# Designing a minibinder against DnaJ homolog subfamily C member 24

How can a small helical protein grip a surface that mixes charges, hydrocarbon and loop backbone? This site on DnaJ homolog subfamily C member 24, from jawed vertebrates, offers all three, and any polar group buried against it must make up for the water it loses.

Target sequence: MMAREQMPKKDWYGVLGADPSADVSDLKQKYQKLLLMYHPDKQSTATPAETLEEHRQKFIEVGQAWKVLGNEELRKEYDLQRHEDELRSVGPVHAHVYLEEMSWNEDERSFSLSCRCGGTYSVCEQEVAATGLVPCDTCSLMVELLHNS

Starting binder, 65 residues: QSLEELLAEIIKLAQYIYFYKRLKEIAKKQGEKRRYRRYKRYYKVYFKTFVRFLNKYRRAKRENQ

Predicted structure:
């Protein structure tokens, strides 16, 4: 199975050339400057066809960035998603494991994995399909259970 | 496990509870059902773990008295 190439997550602050801590007035100023730069009316008839397509794409992209970053509720969600990704990279989730990497216990009818603390990550057969995060029974470490798609 | 180590874990768990609670609420407002369910599940796991560590901390503090 060849996975589709994963699209990079859009960095909307990068699209506007703005710092993530910028206030909305600064974001608006950057948006307006880029909008004027890439507006279709600013494109010369002497501009090569390849450059016209690049500028059209950037004009659309700048508009998309502003749609998110210029809306208080959408910006808050976007920023929280960025924080979630950062937390997953450095947080208490110690590993991402597939179910096939866990041991099956026939008597308990459960899947388990040893924790480095000496405890156990355990999930019963009935709950496994609905389970995404399995805490150690002893310490605060967790594993994220990956399901094949 | 020292009282300081337990408290540090409790504080970290509280931060994750806060973030997933907020993400869950935002996903609900936007009708993002799969995100809502995922964040709700993660919120519950972190909250249950937080309570477990809080109980460990209370026991250890009483025993150190």
């Amino acid at each position: 199975m060849m996975a589709r190439e994963q699209m990079p997550k859009k960095d909307w602050y990068g699209v506007l050339g703005a710092d993530p801590s910028a206030d909305v007035s600064d974001l608006k100023q950057k948006y307006q400057k880029l909008l004027l730069m890439y507006h279709p009316d600013k494109q010369s008839t002497a501009t090569p066809a390849e450059t016209l397509e690049e500028h059209r794409q950037k004009f659309i992209e700048v508009g998309q960035a502003w749609k998110v970053l210029g809306n208080e509720e959408l910006r808050k969600e976007y920023d929280l998603q960025r924080h979630e990704d950062e937390l997953r990279s450095v947080g208490p989730v110690h590993a991402h494991v597939y179910l096939e990497e866990m041991s099956w216990n026939e008597d308990e009818r459960s899947f388990s994995l040893s924790c480095r603390c000496g405890g156990t990550y355990s999930v019963c057969e009935q709950e496994v399909a609905a389970t995404g995060l399995v805490p150690c029974d002893t310490c605060s470490l967790m594993v994220e259970l990956l399901h094949n798609s | 496990q020292s009282l300081e180590e337990l408290l540090a874990e409790i504080i970290k768990l509280a931060q994750y509870i806060y973030f997933y609670k907020r993400l869950k609420e935002i996903a609900k407002k936007q009708g993002e059902k799969r995100r809502y369910r995922r964040y709700k599940r993660y919120y519950k796991v972190y909250f249950k773990t937080f309570v477990r560590f809080l109980n460990k901390y209370r026991r250890a503090k009483r025993e150190n008295q």

Nothing here is measured: the structures are predictions, and each outcome is inferred from a computed assessment of the interface. Every mutant is built on the best design so far, called the reference, and compared with it. Substitutions are always in the binder.

## E32F

Loop residue E32 has no assignable partners, because the starting binder cannot be placed reliably on the target. What does an aromatic ring do here?

Result: Predicted affinity rises sharply, and this mutant becomes the reference. F32 lies against target K76 and E77. The ring probably uses the hydrocarbon stems of these residues, while the glutamate may have been repelled by nearby acids.

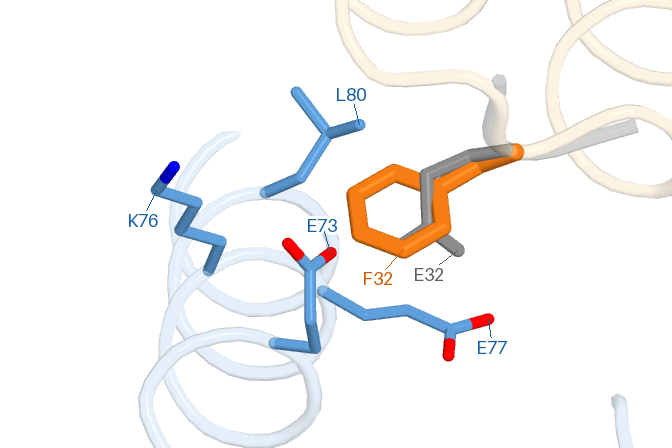
E32F near target E73, K76, E77 and L80, with the old binder overlaid on the new pose; old side chains are gray, new ones orange and target residues blue. The close-ups each come from a single predicted structure, whose polar contacts are dashed; only those that persist from model to model count as bonds in the text.

## F32Y, R38P, R52V and F53D

F32 rests on target K76 and E77. In helix 2, R38 forms a salt bridge with target E84 near the like-charged R88, R52 hydrogen-bonds to the backbone of target C136, D137 and T138, and F53 covers target C139 and S140. What happens when all four change?

Result: The mutant is a far poorer predicted binder, with no dependable pose. A proline within a helix and the loss of R52's bonds are plausible causes, but their effects cannot be separated.

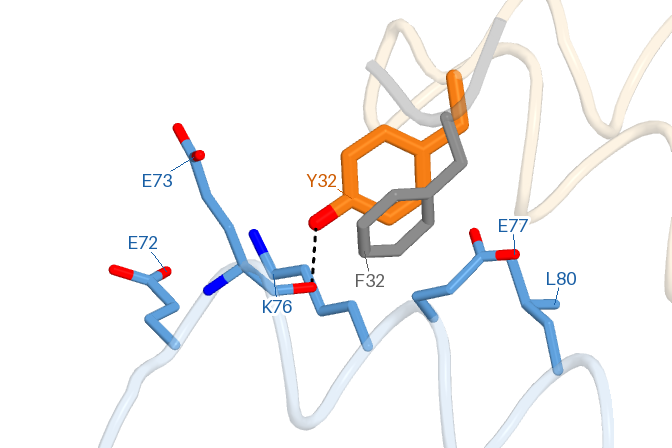
F32Y with target E72, E73, K76, E77 and L80.

## Y39R

Y39, in helix 2, contacts target L80 and E84 and hydrogen-bonds to the latter. How does a positive charge compare?

Result: Predicted affinity decreases. R39 forms salt bridges with target E77 and E84, but the L80 contact goes. Binder Q30 also leaves target K76, and binder R34 approaches the like-charged target R4. Exposed ion pairs apparently do not repay these costs.

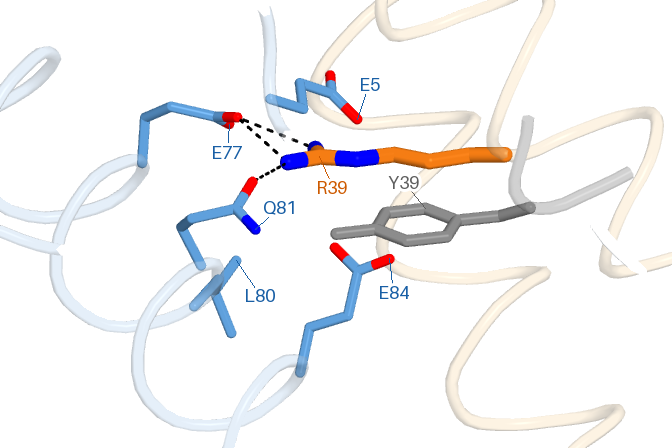
Y39R with target E77, L80, Q81 and E84.

## R52Y

R52 donates hydrogen bonds to the target backbone from C136 to T138. What does tyrosine make of this loop?

Result: The substitution is predicted to impair binding, and the pose becomes uncertain. A lone hydroxyl on a rigid ring probably cannot engage neighbouring carbonyls as arginine's guanidinium does.

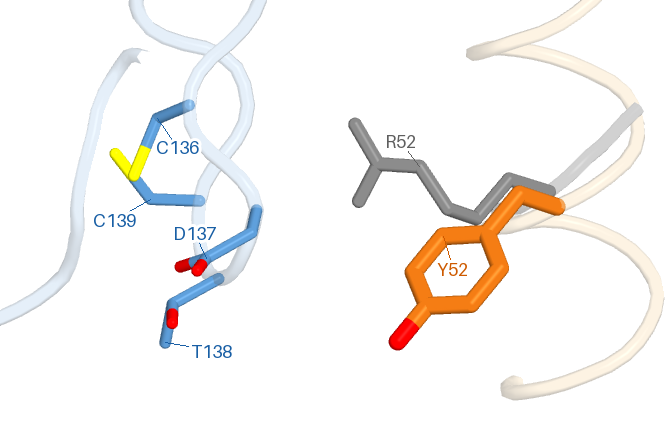
R52Y with target C136, D137, T138 and C139.

## Y39P and R41N

Y39 sits on target L80 and E84, while R41, also in helix 2, only grazes target A130. How do proline and asparagine fare?

Result: This is a predicted loss. The binder docks differently, and neither new residue keeps a stable contact. Proline may distort the helix as well as removing the ring, though R41N could contribute.

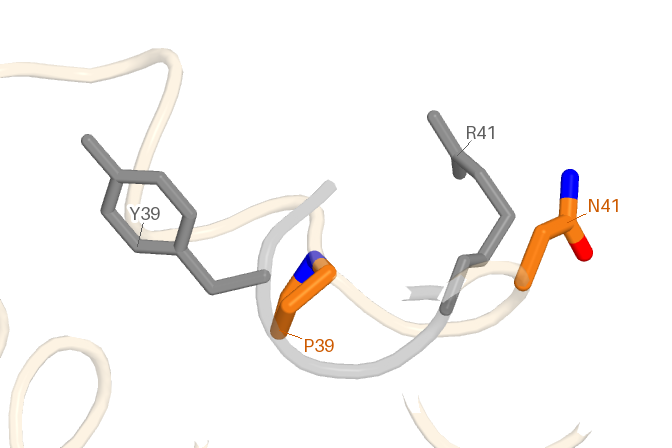
Y39P and R41N, with the old binder overlaid on the new pose and no target residue near enough to draw.

## F19M and R38A

F19, in helix 1, touches target H83, E84 and L87, and R38 pairs with target E84. What follows from a flexible side chain at one position and a short one at the other?

Result: Predicted affinity falls. M19 retains only L87, A38 has no lasting partner, and binder Y46 loses target P92. The missing salt bridge may matter, but neither substitution is tested alone.

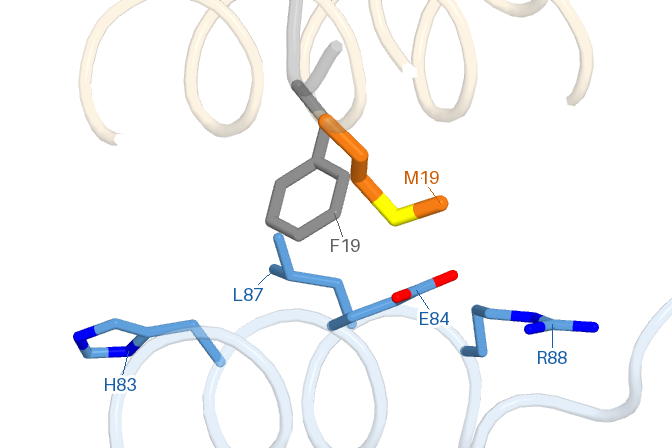
F19M with target H83, E84, L87 and R88.

## E9L

E9, in helix 1, hydrogen-bonds to target S140. What is the effect of a nonpolar residue of similar size?

Result: The predicted loss is large, and no reliable pose remains. Leucine cannot accept a hydrogen bond, which suggests that this polar link helps locate the helix.

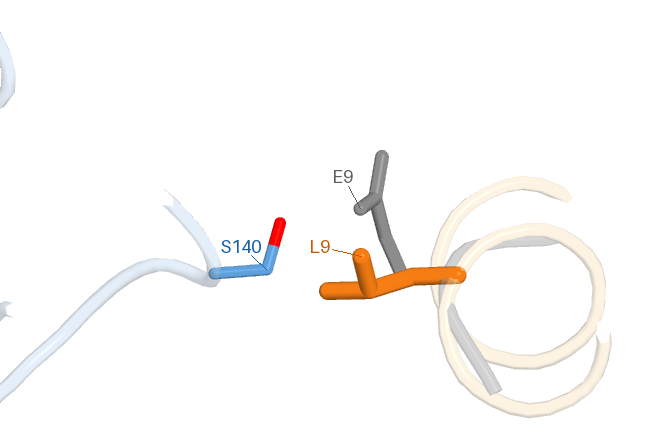
E9L beside target S140, with the mutant overlaid on the earlier design's pose.

## V45E

V45, in helix 2, nestles among target L133, P135 and M142. How does the patch respond to a carboxylate?

Result: Predicted affinity drops steeply, and the binder can no longer be placed with confidence. Glutamate would probably have to shed water here with no compensating polar partner.

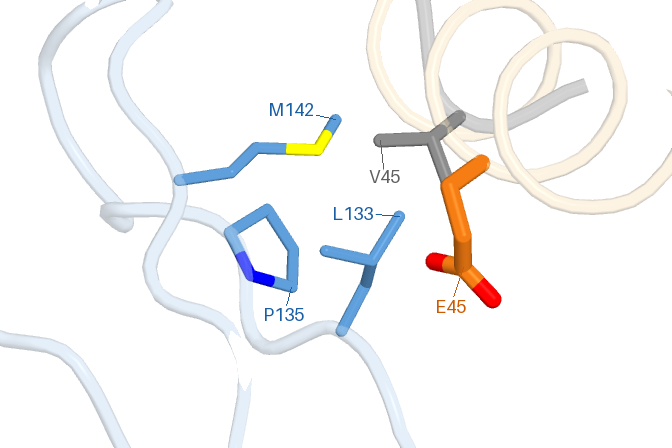
V45E with target L133, P135 and M142.

## R52T

R52 reaches the backbone of target C136, D137 and T138. What does a short polar side chain offer?

Result: The mutant is a poorer predicted binder, without a well-defined pose. Threonine can donate a hydrogen bond, but is probably too short to reach the loop.

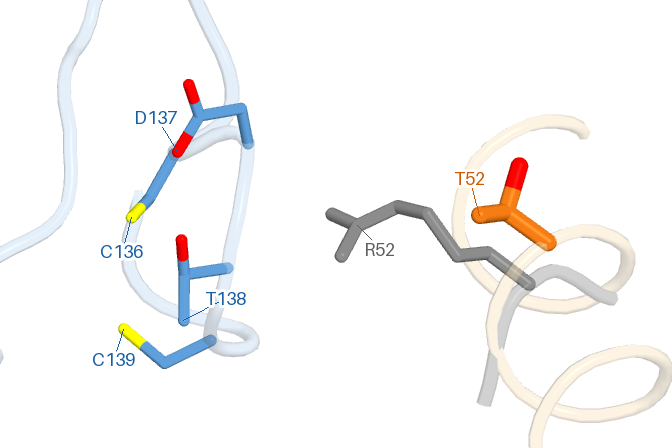
R52T with target C136, D137, T138 and C139.

## R52K

R52 meets that same target backbone with a long, positive side chain. How does lysine, also long and positive, compare?

Result: Predicted affinity decreases. K52 bonds to the backbone of target C136 and D137 but misses T138. Charge and reach seem to preserve the pose, while the fuller set of bonds appears to need arginine's broad head.

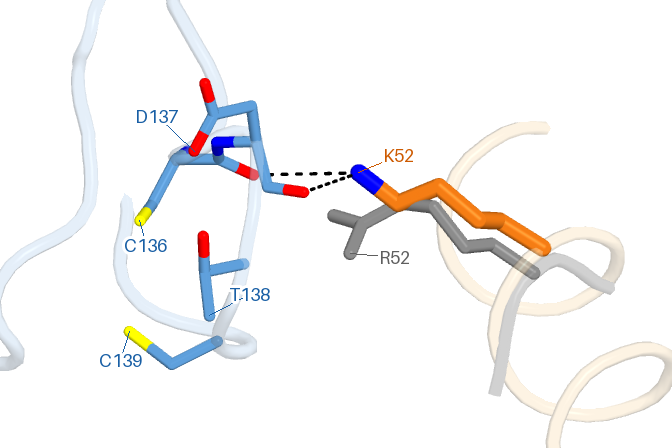
R52K with target C136, D137, T138 and C139.

## F53K and K56Q

F53 lies over target C139 and S140, and K56, further along helix 2, hydrogen-bonds to the backbone of target T138. What happens with lysine at 53 and glutamine at 56?

Result: The pair is predicted to impair binding. K53 merely brushes target T138 and C139, and Q56 makes no persistent contact. Either the reduced packing or the lost bond could be responsible.

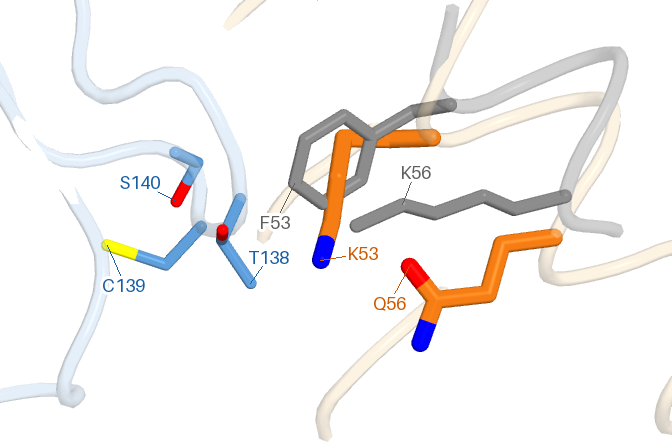
F53K and K56Q with target T138, C139 and S140.

## K12R, Y16F, R35F and Y39F

In helix 1, K12 has no regular partner, while Y16 contacts target L87, G91 and P92 and bonds to the G91 backbone. In helix 2, R35 lies along target E77, L80 and Q81, with a salt bridge to E77, a hydrogen bond to Q81 and the like-charged target K9 nearby. Y39 touches target L80 and bonds to E84. What do an arginine and three phenylalanines bring?

Result: Predicted affinity increases, and all four substitutions enter the reference. R12 bonds to the backbone of target V90. The phenylalanines give up the polar bonds but keep the packing, and F16 adds V90. Nonpolar coverage and relief of repulsion from target K9 may both help, though no single substitution can be credited.

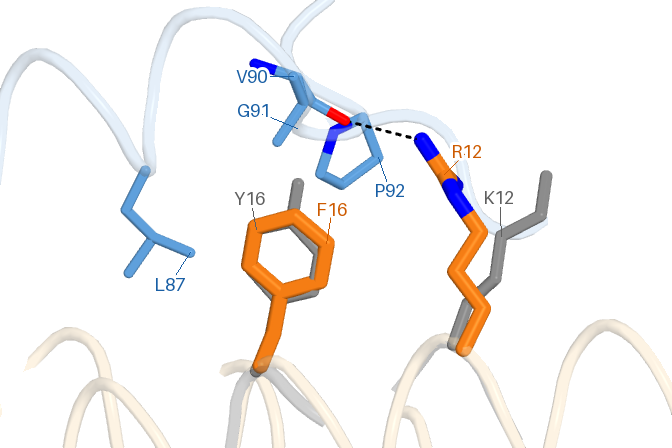
Y16F and K12R with target L87, V90, G91 and P92.

## R41M and Y46F

In this reference, R41 touches target A130 and bonds to its backbone. Y46, in helix 2, rests on target P92, L133 and M142. What comes of making both less polar?

Result: This is a far poorer predicted binder, with no trustworthy pose. Methionine cannot replace R41's hydrogen bond, which may contribute. The contacts show no role for Y46's hydroxyl and do not explain the size of the loss.

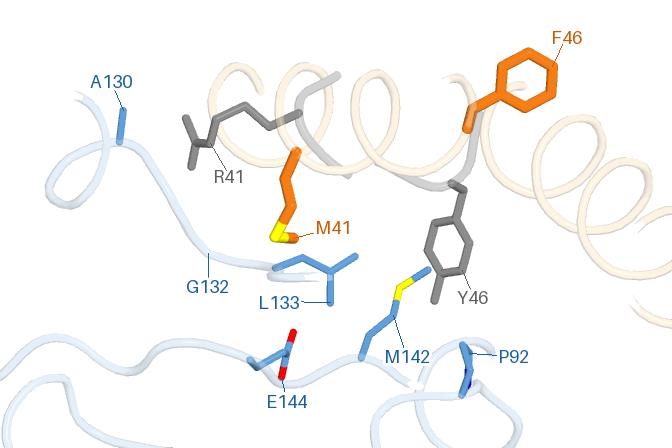
Y46F and R41M near target P92, A130, L133 and M142, with the mutant overlaid on the earlier design's pose.

## R41Q and F53M

R41 bonds to the backbone of target A130, and F53 covers target C139 and S140. How do glutamine and methionine fare?

Result: The pair gives a predicted gain and is carried into the reference. Q41 contacts target T131 and bonds to the backbone of G132 and L133. M53 keeps phenylalanine's partners, and binder T49 gains target S140. An amide can both donate and accept hydrogen bonds, which may suit this backbone, but the share of each substitution is unknown.

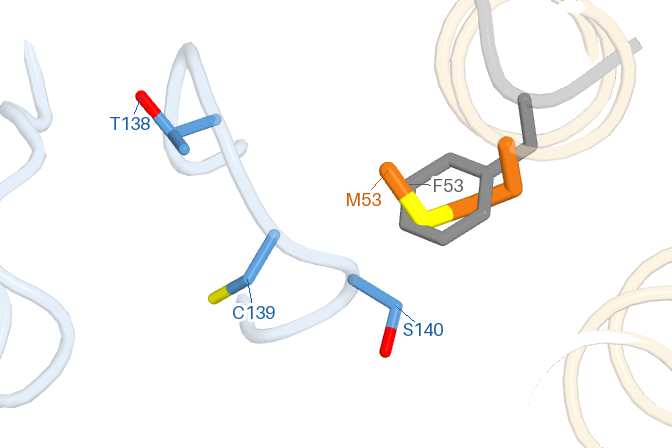
F53M with target T138, C139 and S140.

## F32R, R34H, F35P and F39K

F32, F35 and F39 together cover target E73, K76, E77, L80, Q81 and E84. R34, in helix 2, just skims target R4 and E5. What happens when basic residues and a proline move in?

Result: Predicted affinity falls sharply. The pose changes, and none of the new residues holds a consistent contact. Removing the rings and putting proline in the helix probably outweigh any attraction to the target's acids.

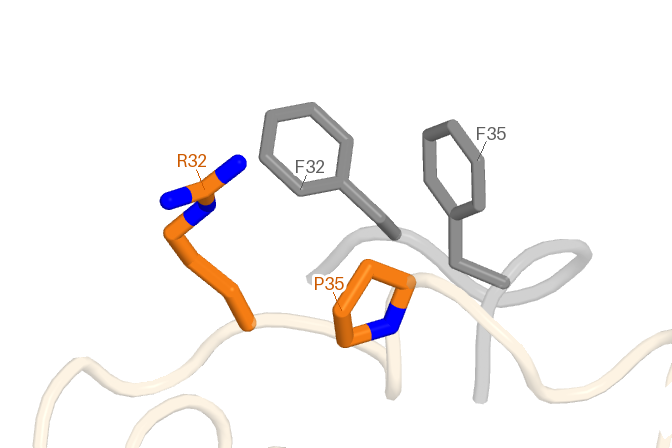
F35P and F32R, with the old binder overlaid on the new pose and no target residue near enough to draw.

## F19K

In the present reference, F19 touches only target L87. What does lysine do beside this leucine?

Result: The mutant is a better predicted binder and becomes the reference. K19 still contacts L87, presumably through its hydrocarbon stem. Binder F32 gains target L80, binder Y20 and L23 leave target E84, and binder R38 loses a hydrogen bond to target Q81. These mixed shifts do not clearly explain the gain.

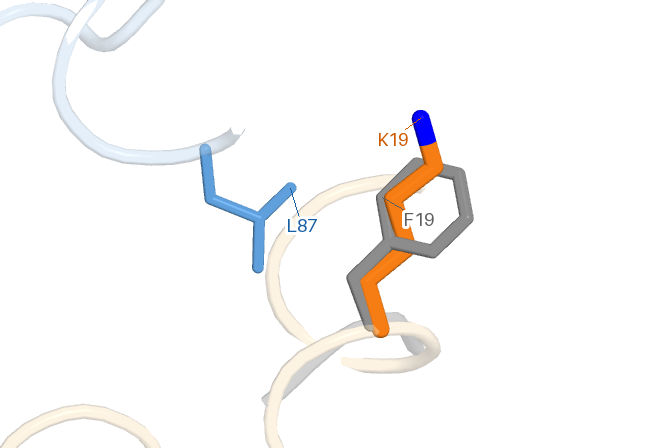
F19K with target L87.

## What this target wants

The best design carries K12R, Y16F, F19K, E32F, R35F, Y39F, R41Q and F53M. Its modelled interface is confident, and it is a far better predicted binder than the start.

Final sequence: QSLEELLAEIIRLAQFIYKYKRLKEIAKKQGFKRFYRRFKQYYKVYFKTFVRMLNKYRRAKRENQ

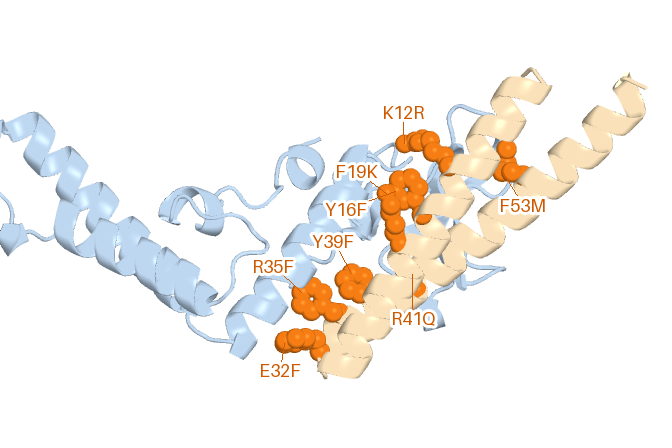
The final complex, with the target pale blue, the binder pale orange and side chains that differ from the start as orange spheres.

Along the target's charged helical face, from E73 to E84, the predictions favor aromatic packing by binder F32, F35 and F39, with R38 supplying a salt bridge. F32 has the clearest support, since it arrives alone. Binder F16 covers target L87 to P92, while position 19 prefers lysine to phenylalanine in this setting.

Against target L133, P135 and M142, the favored arrangement is a nonpolar V45 beside Y46. The target's loop region calls for well-placed hydrogen-bonding groups on the binder: arginine at 52 and lysine at 56 for the backbone from C136 to C139, glutamate at 9 for S140, and glutamine at 41 for the backbone of G132 and L133. Methionine or phenylalanine at 53 covers target C139 and S140.

The predictions argue against a carboxylate at binder position 45, leucine at 9, arginine at 39 and every tested replacement of R52. Proline in helix 2 also looks unwise, although it appears only alongside other substitutions.